# Fitting a minibinder to the mRNA interferase YoeB

Burying a nonpolar side chain frees water, while burying a charged one costs energy unless it finds a partner. This site on the bacterial mRNA interferase YoeB poses both problems, since acidic, basic and nonpolar residues lie close together on its strands, loops and short helices.

Target sequence: MTVVVYVHYTSDFRRAYRKLPRNIQDAVDKKDKLFRGNPHHPGLKTHKLHKPLKGLWSFWVTRDYRVLFEFIKDGAVFYDVGTHDIYS

Starting binder, 63 residues: QKYTEKFLRELRRMYKRSDAKSRKLIQAAIKEVESYQDEGEKLSYNELRYLKARLQIRIRQAQ

Here is the predicted structure of the unmutated complex.
């Protein structure tokens, strides 16, 4: 069964993305395409977060960079992007 | 903690101005944050920001 992913980018996500180094922006773009085709593609290392962020998820952009997101009925909401300390 | 208390005050203000559907969602968010306080969980500024953003998305979806 193919996953069809609609993604909403929050204003916080858009602001964080604009501040990233260009090579990281390119990596985000690549992983975003991968996510839309299969949000659980092994290369994303997609995983759930625990309280207090229970219900939120993260995937890897690079070893050091993550996207924080949530699944919704027909897609996902991207809340932030940055080093893994964005949610700690 | 100062960020959590400020966030709870903001949520309570939102509750007062909201319709019945939104009030249920906001009240659930208040209860969740209060339970973390009671457990001694320290919520970071970013964690609270994400909880607020998620609540706002949920409210829009309920409209």
């Amino acid at each position: 069964m193919t996953v069809v992913v609609y993604v909403h980018y929050t204003s916080d996500f858009r602001r964080a993305y604009r501040k990233l180094p260009r090579n990281i922006q390119d990596a985000v773009d690549k992983k975003d395409k991968l996510f839309r085709g299969n949000p659980h593609h092994p290369g994303l290392k997609t995983h759930k977060l625990h309280k207090p962020l229970k219900g939120l998820w993260s995937f890897w952009v690079t070893r050091d960079y993550r996207v924080l997101f949530e699944f919704i009925k027909d897609g996902a909401v991207f809340y932030d992007v940055g080093t893994h300390d964005i949610y700690s | 903690q100062k960020y959590t208390e400020k966030f709870l005050r903001e949520l309570r203000r939102m509750y007062k101005r909201s319709d019945a559907k939104s009030r249920k969602l906001i009240q659930a968010a208040i209860k969740e944050v209060e339970s973390y306080q009671d457990e001694g969980e320290k919520l970071s500024y970013n964690e609270l920001r994400y909880l607020k953003a998620r609540l706002q998305i949920r409210i829009r979806q309920a409209q």

The structures and outcomes here come from computer prediction, and no binding was measured. Each variant is made from the incumbent, the best design so far, and compared with it. Replacements are always in the binder.

## Glu39 to Met

Glu39, in the binder's second helix, forms a salt bridge with the target's Lys51. Is Met here deleterious to binding? Yes, according to the prediction. Met makes no steady target contact, and the lost charge pair probably explains the decline.

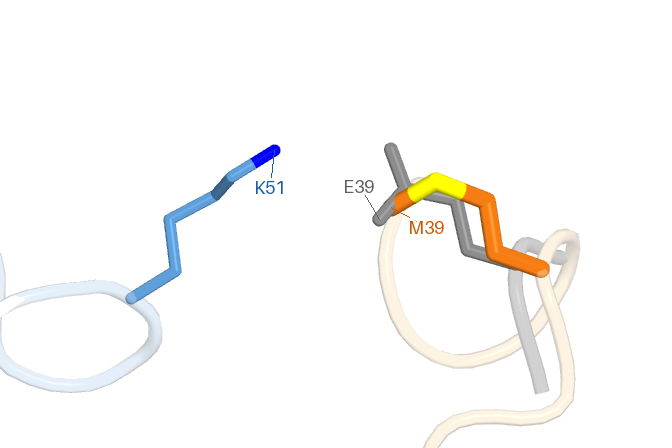
Glu39 to Met near Lys51, with the old side chain gray, the new one orange and target residues blue. In every panel, a dashed line is a polar contact in that particular model; the discussion ignores those that don't recur across predictions.

## Glu39 to Arg

After Arg replaces this same partner of the target's Lys51, how well does the binder bind? Probably less well than before. Arg finds no lasting contact, and binder Tyr36 also loses Lys51. A positive side chain seems ill suited to facing a lysine.

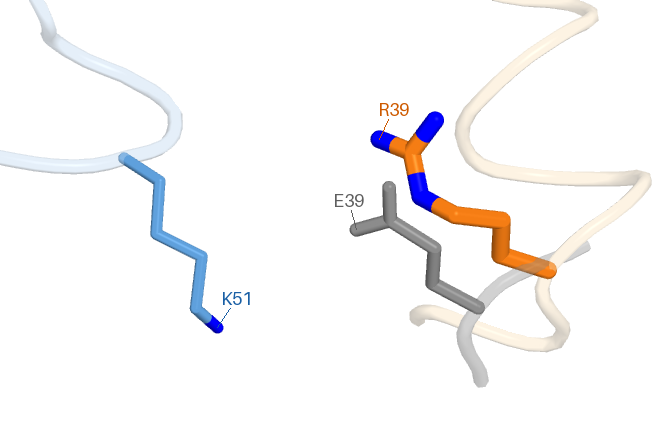
Glu39 to Arg, with the target's Lys51.

## Ser44 to Ala

Ser44, in the loop before the binder's third helix, grazes the target's Ser88. If you tried Ala, what would you anticipate? The prediction is a decline. Ala grazes Ser88 too, so the contacts leave the cost of removing the hydroxyl unexplained.

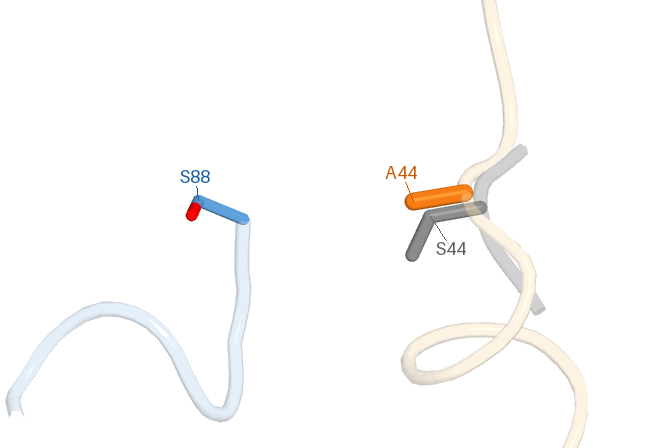
Ser44 to Ala, with the target's Ser88.

## Glu39 to Tyr and Gln61 to Val

Glu39 pairs with the target's Lys51, while Gln61, late in the third helix, brushes its Ile72. Are Tyr39 and Val61 together deleterious? Yes, predicted binding falls. Neither holds a target contact. The missing salt bridge is a plausible cause, though Val61 may contribute.

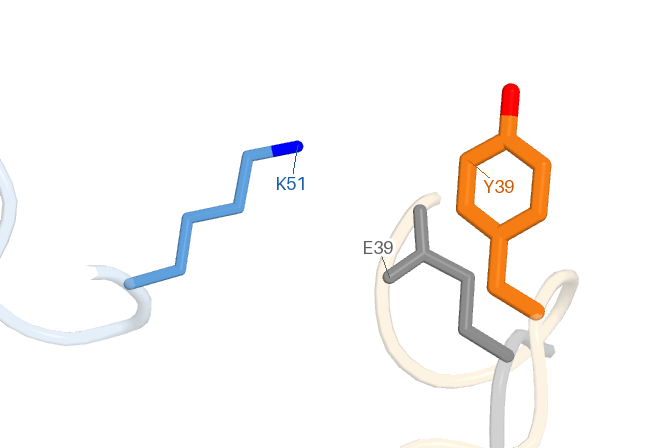
Glu39 to Tyr, with the target's Lys51.

## Tyr36 to Gln

Tyr36, in the second helix, rests against the target's Lys51 and Pro52. With Gln there, how well does the binder bind? Probably less well. Gln keeps only Pro52, and binder Tyr50 loses the target's Tyr87, although binder Asn46 gains a hydrogen bond to the target's Ser88 backbone. The broad ring likely covers this loop better.

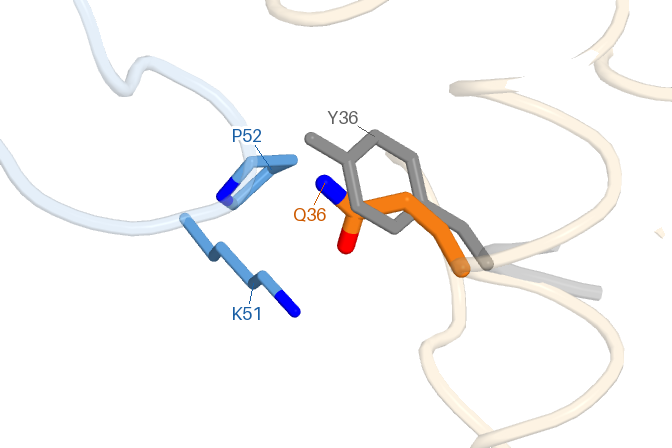
Tyr36 to Gln, with the target's Lys51 and Pro52.

## Glu47 to Gln

Glu47, early in the third helix, lies against the target's Pro52 and Leu53. What would you anticipate from Gln? An improvement is predicted, and this variant becomes the incumbent. Gln keeps both contacts and hydrogen-bonds to the target's Tyr87 backbone, while binder Ser44 now bonds to the Ser88 backbone. The amide can donate a hydrogen bond where a carboxylate cannot, and probably sits more easily against nonpolar neighbors.

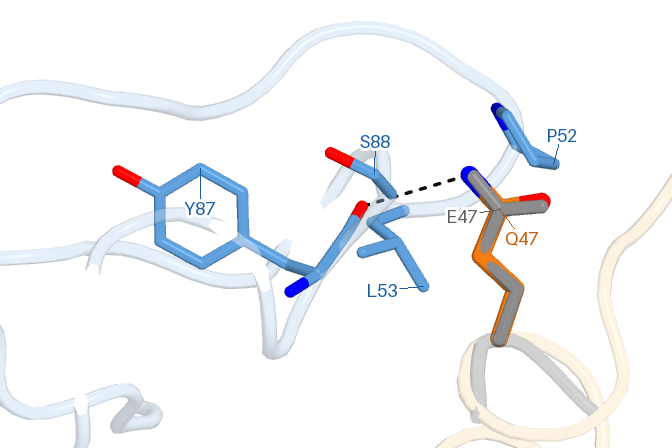
Glu47 to Gln, with the target's Pro52, Leu53, Tyr87 and Ser88.

## Ser44 to Met

Ser44 now hydrogen-bonds to the backbone of the target's Ser88. Is Met deleterious here? Yes, severely so in the prediction. Met has no steady contact, and binder Gln47 loses its bond to the target's Tyr87 as well. The small hydroxyl side chain appears to support both links.

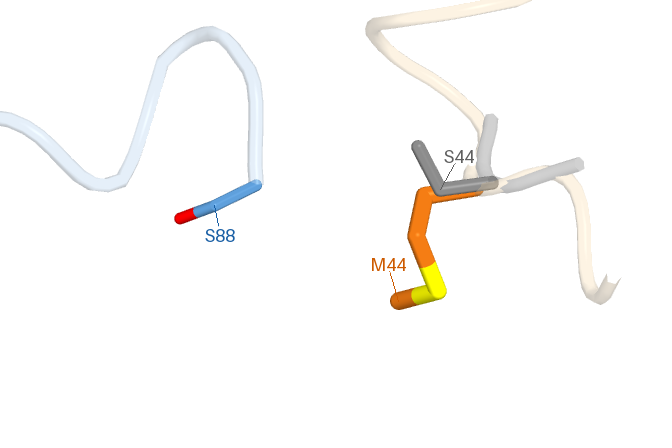
Ser44 to Met, with the target's Ser88.

## Ile57 to Val

Ile57, in the third helix, sits on the target's strand residues Val77 and Tyr79. After shortening it to Val, how well does the binder bind? Probably about as well as before, so Ile stays. Val reaches both partners, suggesting that the extra carbon is dispensable.

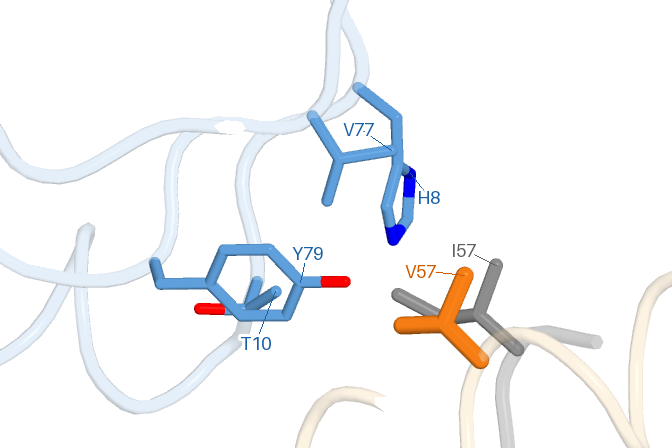
Ile57 to Val, with the target's His8, Thr10, Val77 and Tyr79.

## Arg49 to Glu and Arg58 to Gln

These third-helix arginines form salt bridges, Arg49 with the target's Asp12 and Asp80, and Arg58 with its Glu70. If you tried Glu49 with Gln58, what would you anticipate? A steep predicted decline. Neither new residue engages the target. Losing the bridges and bringing an acid toward two aspartates could both hurt, but their shares cannot be separated.

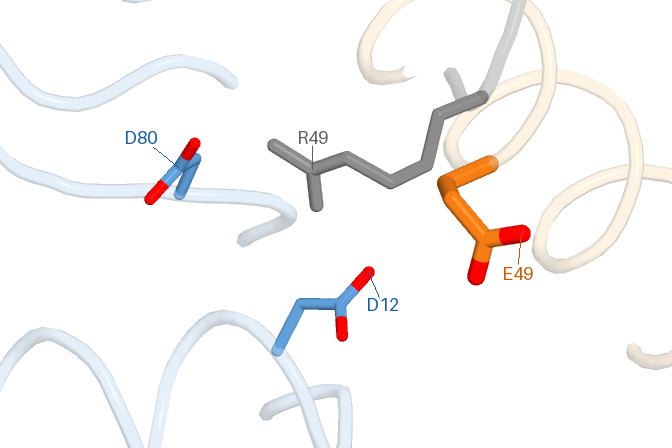
Arg49 to Glu, with the target's Asp12 and Asp80.

## Arg58 to Met

Here only the partner of the target's Glu70 changes. Is Met58 deleterious? Yes, predicted binding drops sharply. Met makes no lasting contact, and binder Tyr50 loses the target's Tyr87. Met is long but uncharged, which points to the positive charge as what matters.

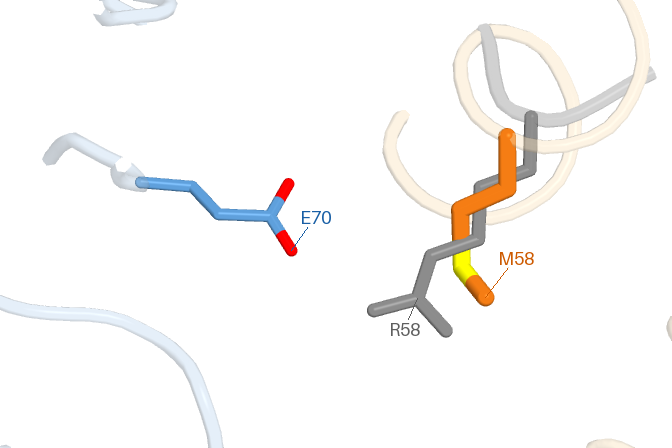
Arg58 to Met, with the target's Glu70.

## Leu51 to Phe

The binder's Leu51, in the third helix, only skims the target's Pro52 and Leu53. With Phe there, how well does it bind? Probably about as well, and Leu is kept. Phe has no steady contact. Binder Arg54 gains the target's Gly55 and Leu56, while binder Tyr50 loses the target's Leu53 and Tyr87, and the bond to Ser88 passes from Ser44 to Asn46. These shifts may cancel.

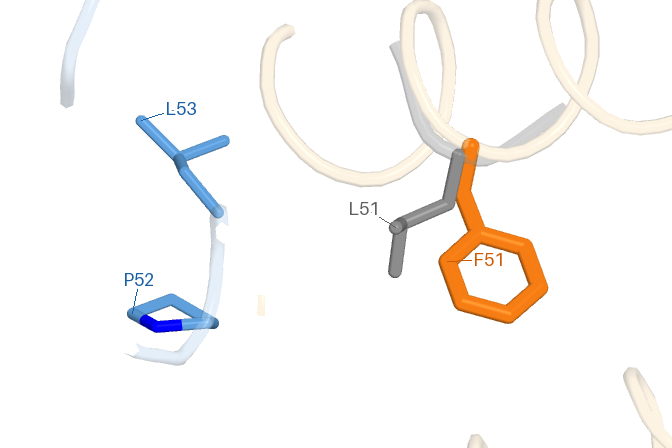
Leu51 to Phe, with the target's Pro52 and Leu53.

## Ile57 to Val and Arg60 to Ala

Ile57 touches the target's Val77 and Tyr79, whereas Arg60, a turn further along, has no steady partner. What would you anticipate from Val57 with Ala60? Essentially no predicted change, and the incumbent stands. Val again keeps both contacts and Ala makes none, so the interface seems to lose little.

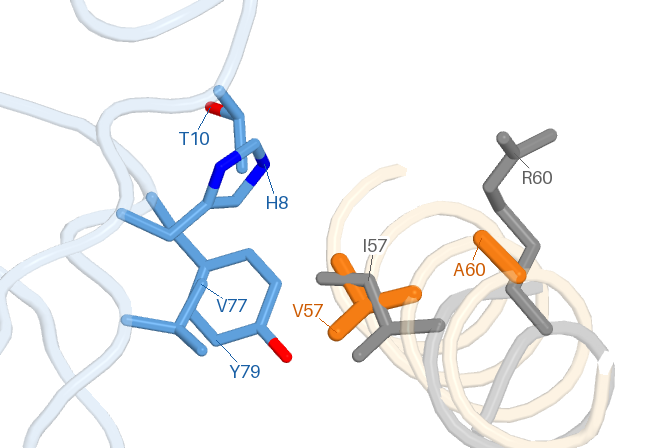
Ile57 to Val and Arg60 to Ala, with the target's His8, Thr10, Val77 and Tyr79.

## Glu39 to Tyr and Gln47 to Trp

Glu39 pairs with the target's Lys51, and Gln47 contacts its Pro52, Leu53 and Tyr87 backbone. Are Tyr39 and Trp47 together deleterious? Yes, by a large predicted margin. Trp preserves Gln's contacts and adds packing against the target's Leu49 and Tyr87, but Tyr39 has no partner. The extra packing apparently cannot repay the lost salt bridge, and Trp's bulk may carry its own cost.

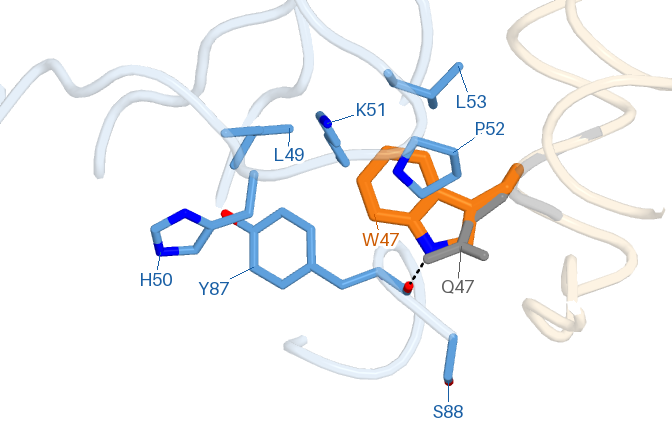
Gln47 to Trp, with target residues including Leu49, Pro52, Leu53 and Tyr87.

## Glu39 to Asn and Ala53 to Leu

Glu39 bridges to the target's Lys51, and Ala53, in the third helix, meets its Tyr79. With Asn39 and Leu53, how well does the binder bind? Probably less well. Asn loses the bridge, a likely cause, while the larger Leu still touches only Tyr79. Leu's own effect remains unknown.

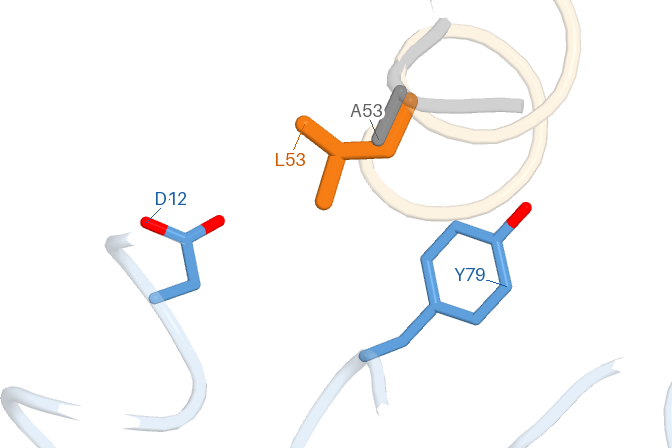
Ala53 to Leu, with the target's Asp12 and Tyr79.

## Glu41 to Ile and Tyr50 to Ile

Glu41, in the loop, grazes the target's Pro52. Tyr50, in the third helix, lies against the target's Leu53, Leu68, Asp80, Ile86 and Tyr87, hydrogen-bonding to Asp80 and the Ile86 backbone. If you tried Ile at both positions, what would you anticipate?

The prediction is an improvement, and both replacements enter the incumbent. Ile41 settles against the target's Lys51 and Pro52. Ile50 retains just the two leucines, and binder Ile57 loses the target's Tyr79. New nonpolar packing may outweigh the lost hydrogen bonds, but neither replacement can be credited alone.

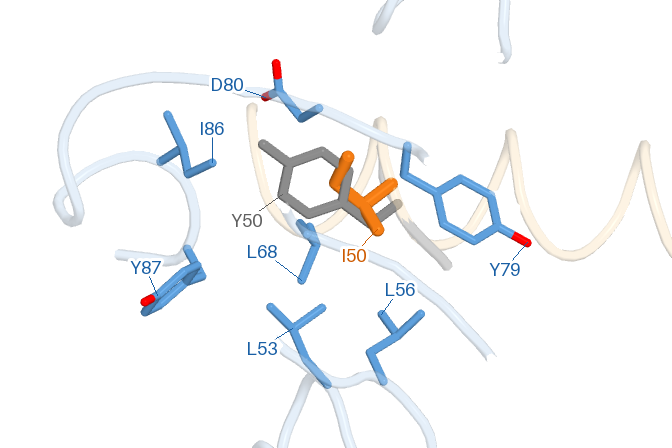
Tyr50 to Ile, with target residues including Leu53, Leu68, Asp80, Ile86 and Tyr87.

## Arg60 to Lys

Arg60 has no steady hold on the target. Is Lys deleterious here? No, it is predicted to be neutral, and Arg remains. Lys keeps the charge and likewise lacks a partner, so little seems to depend on this side chain.

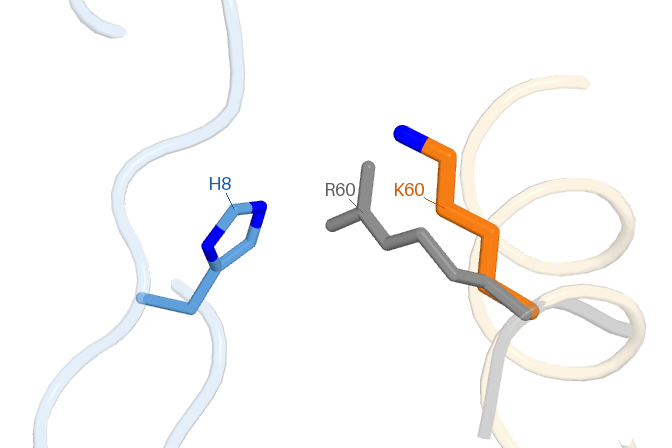
Arg60 to Lys, with the target's His8.

## Glu39 to Lys and Ser44 to Arg

Glu39 pairs with the target's Lys51, and Ser44 bonds to its Ser88 backbone. With Lys39 and Arg44, how well does the binder bind? Probably less well than before. Lys39 puts a like charge beside Lys51, and Arg44 leans on Ser88 without the hydrogen bond. Either could account for the decline.

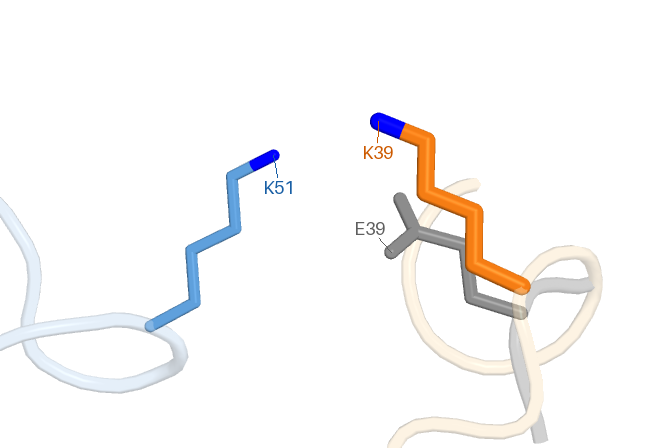
Glu39 to Lys, with the target's Lys51.

## Ile57 to Lys

Ile57 now rests on the target's Val77 alone. What would you anticipate from Lys? A predicted decline. Lys keeps Val77 and reaches the target's His8, but forms no salt bridge. An unpaired charge likely suits this patch less well than branched, nonpolar Ile or Val.

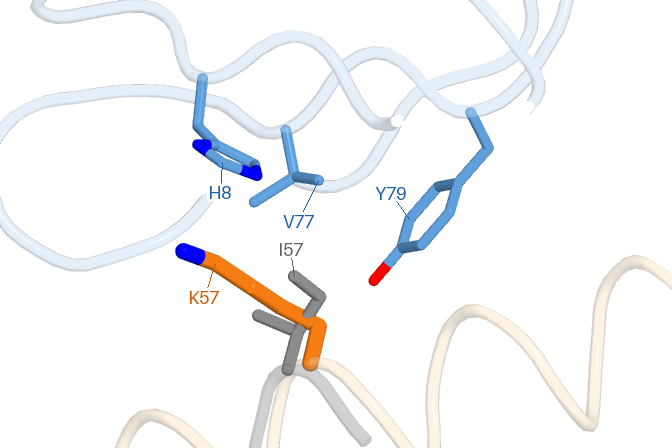
Ile57 to Lys, with the target's His8, Val77 and Tyr79.

## Gln61 to Arg

Gln61 only brushes the target's Ile72. Is Arg deleterious here? No, it is predicted to be advantageous, and the variant becomes the incumbent. Arg packs against Ile72 without forming a salt bridge, so its longer reach may explain the gain.

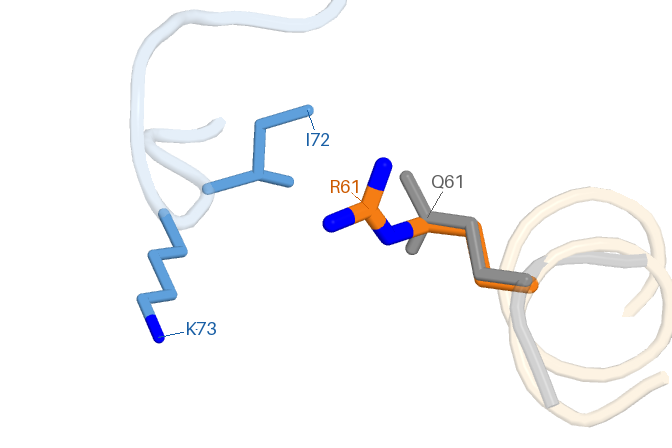
Gln61 to Arg, with the target's Ile72 and Lys73.

## What this target wants

The best design carries Glu41 to Ile, Glu47 to Gln, Tyr50 to Ile and Gln61 to Arg. It is predicted to bind far better than the starting design, with a confidently modelled interface.

Final binder: QKYTEKFLRELRRMYKRSDAKSRKLIQAAIKEVESYQDEGIKLSYNQLRILKARLQIRIRRAQ

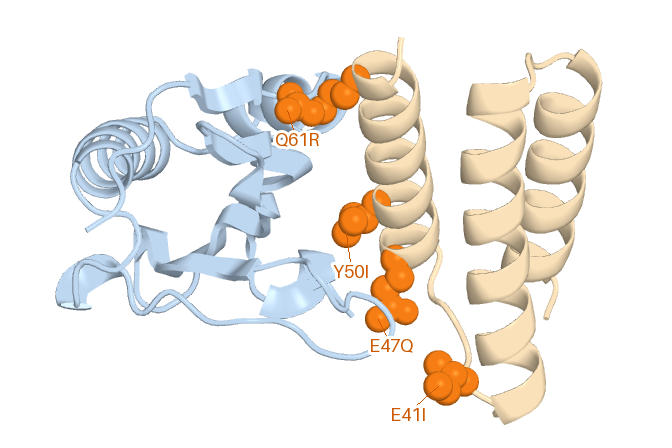
The final complex, with the target pale blue, the binder pale orange and the changed side chains as orange spheres.

The predictions favor complementary charges: binder Glu39 facing the target's Lys51, Arg58 facing Glu70, and Arg49 facing Asp12 and Asp80, though Arg49 is never replaced alone. They also favor a small hydroxyl at 44 and an amide at 47 to bond with the backbone of the target's Ser88 and Tyr87.

For packing, they favor Tyr36 over the target's Lys51 and Pro52, Ile or Val at 57 over Val77, and Arg61 along Ile72. Ile50, on the target's Leu53 and Leu68, is supported only together with Ile41, which is not among the final model's steady contacts. Binder Leu43, Ala53 and Arg54 also line the interface, against the target's Pro52, Tyr79 and Glu70 respectively, but their individual importance is untested. Positions 51 and 60 tolerate the replacements tried.

The predictions argue against neutralizing or reversing the paired charges, replacing Ser44, placing Lys at 57, or giving up a salt bridge while adding bulk elsewhere.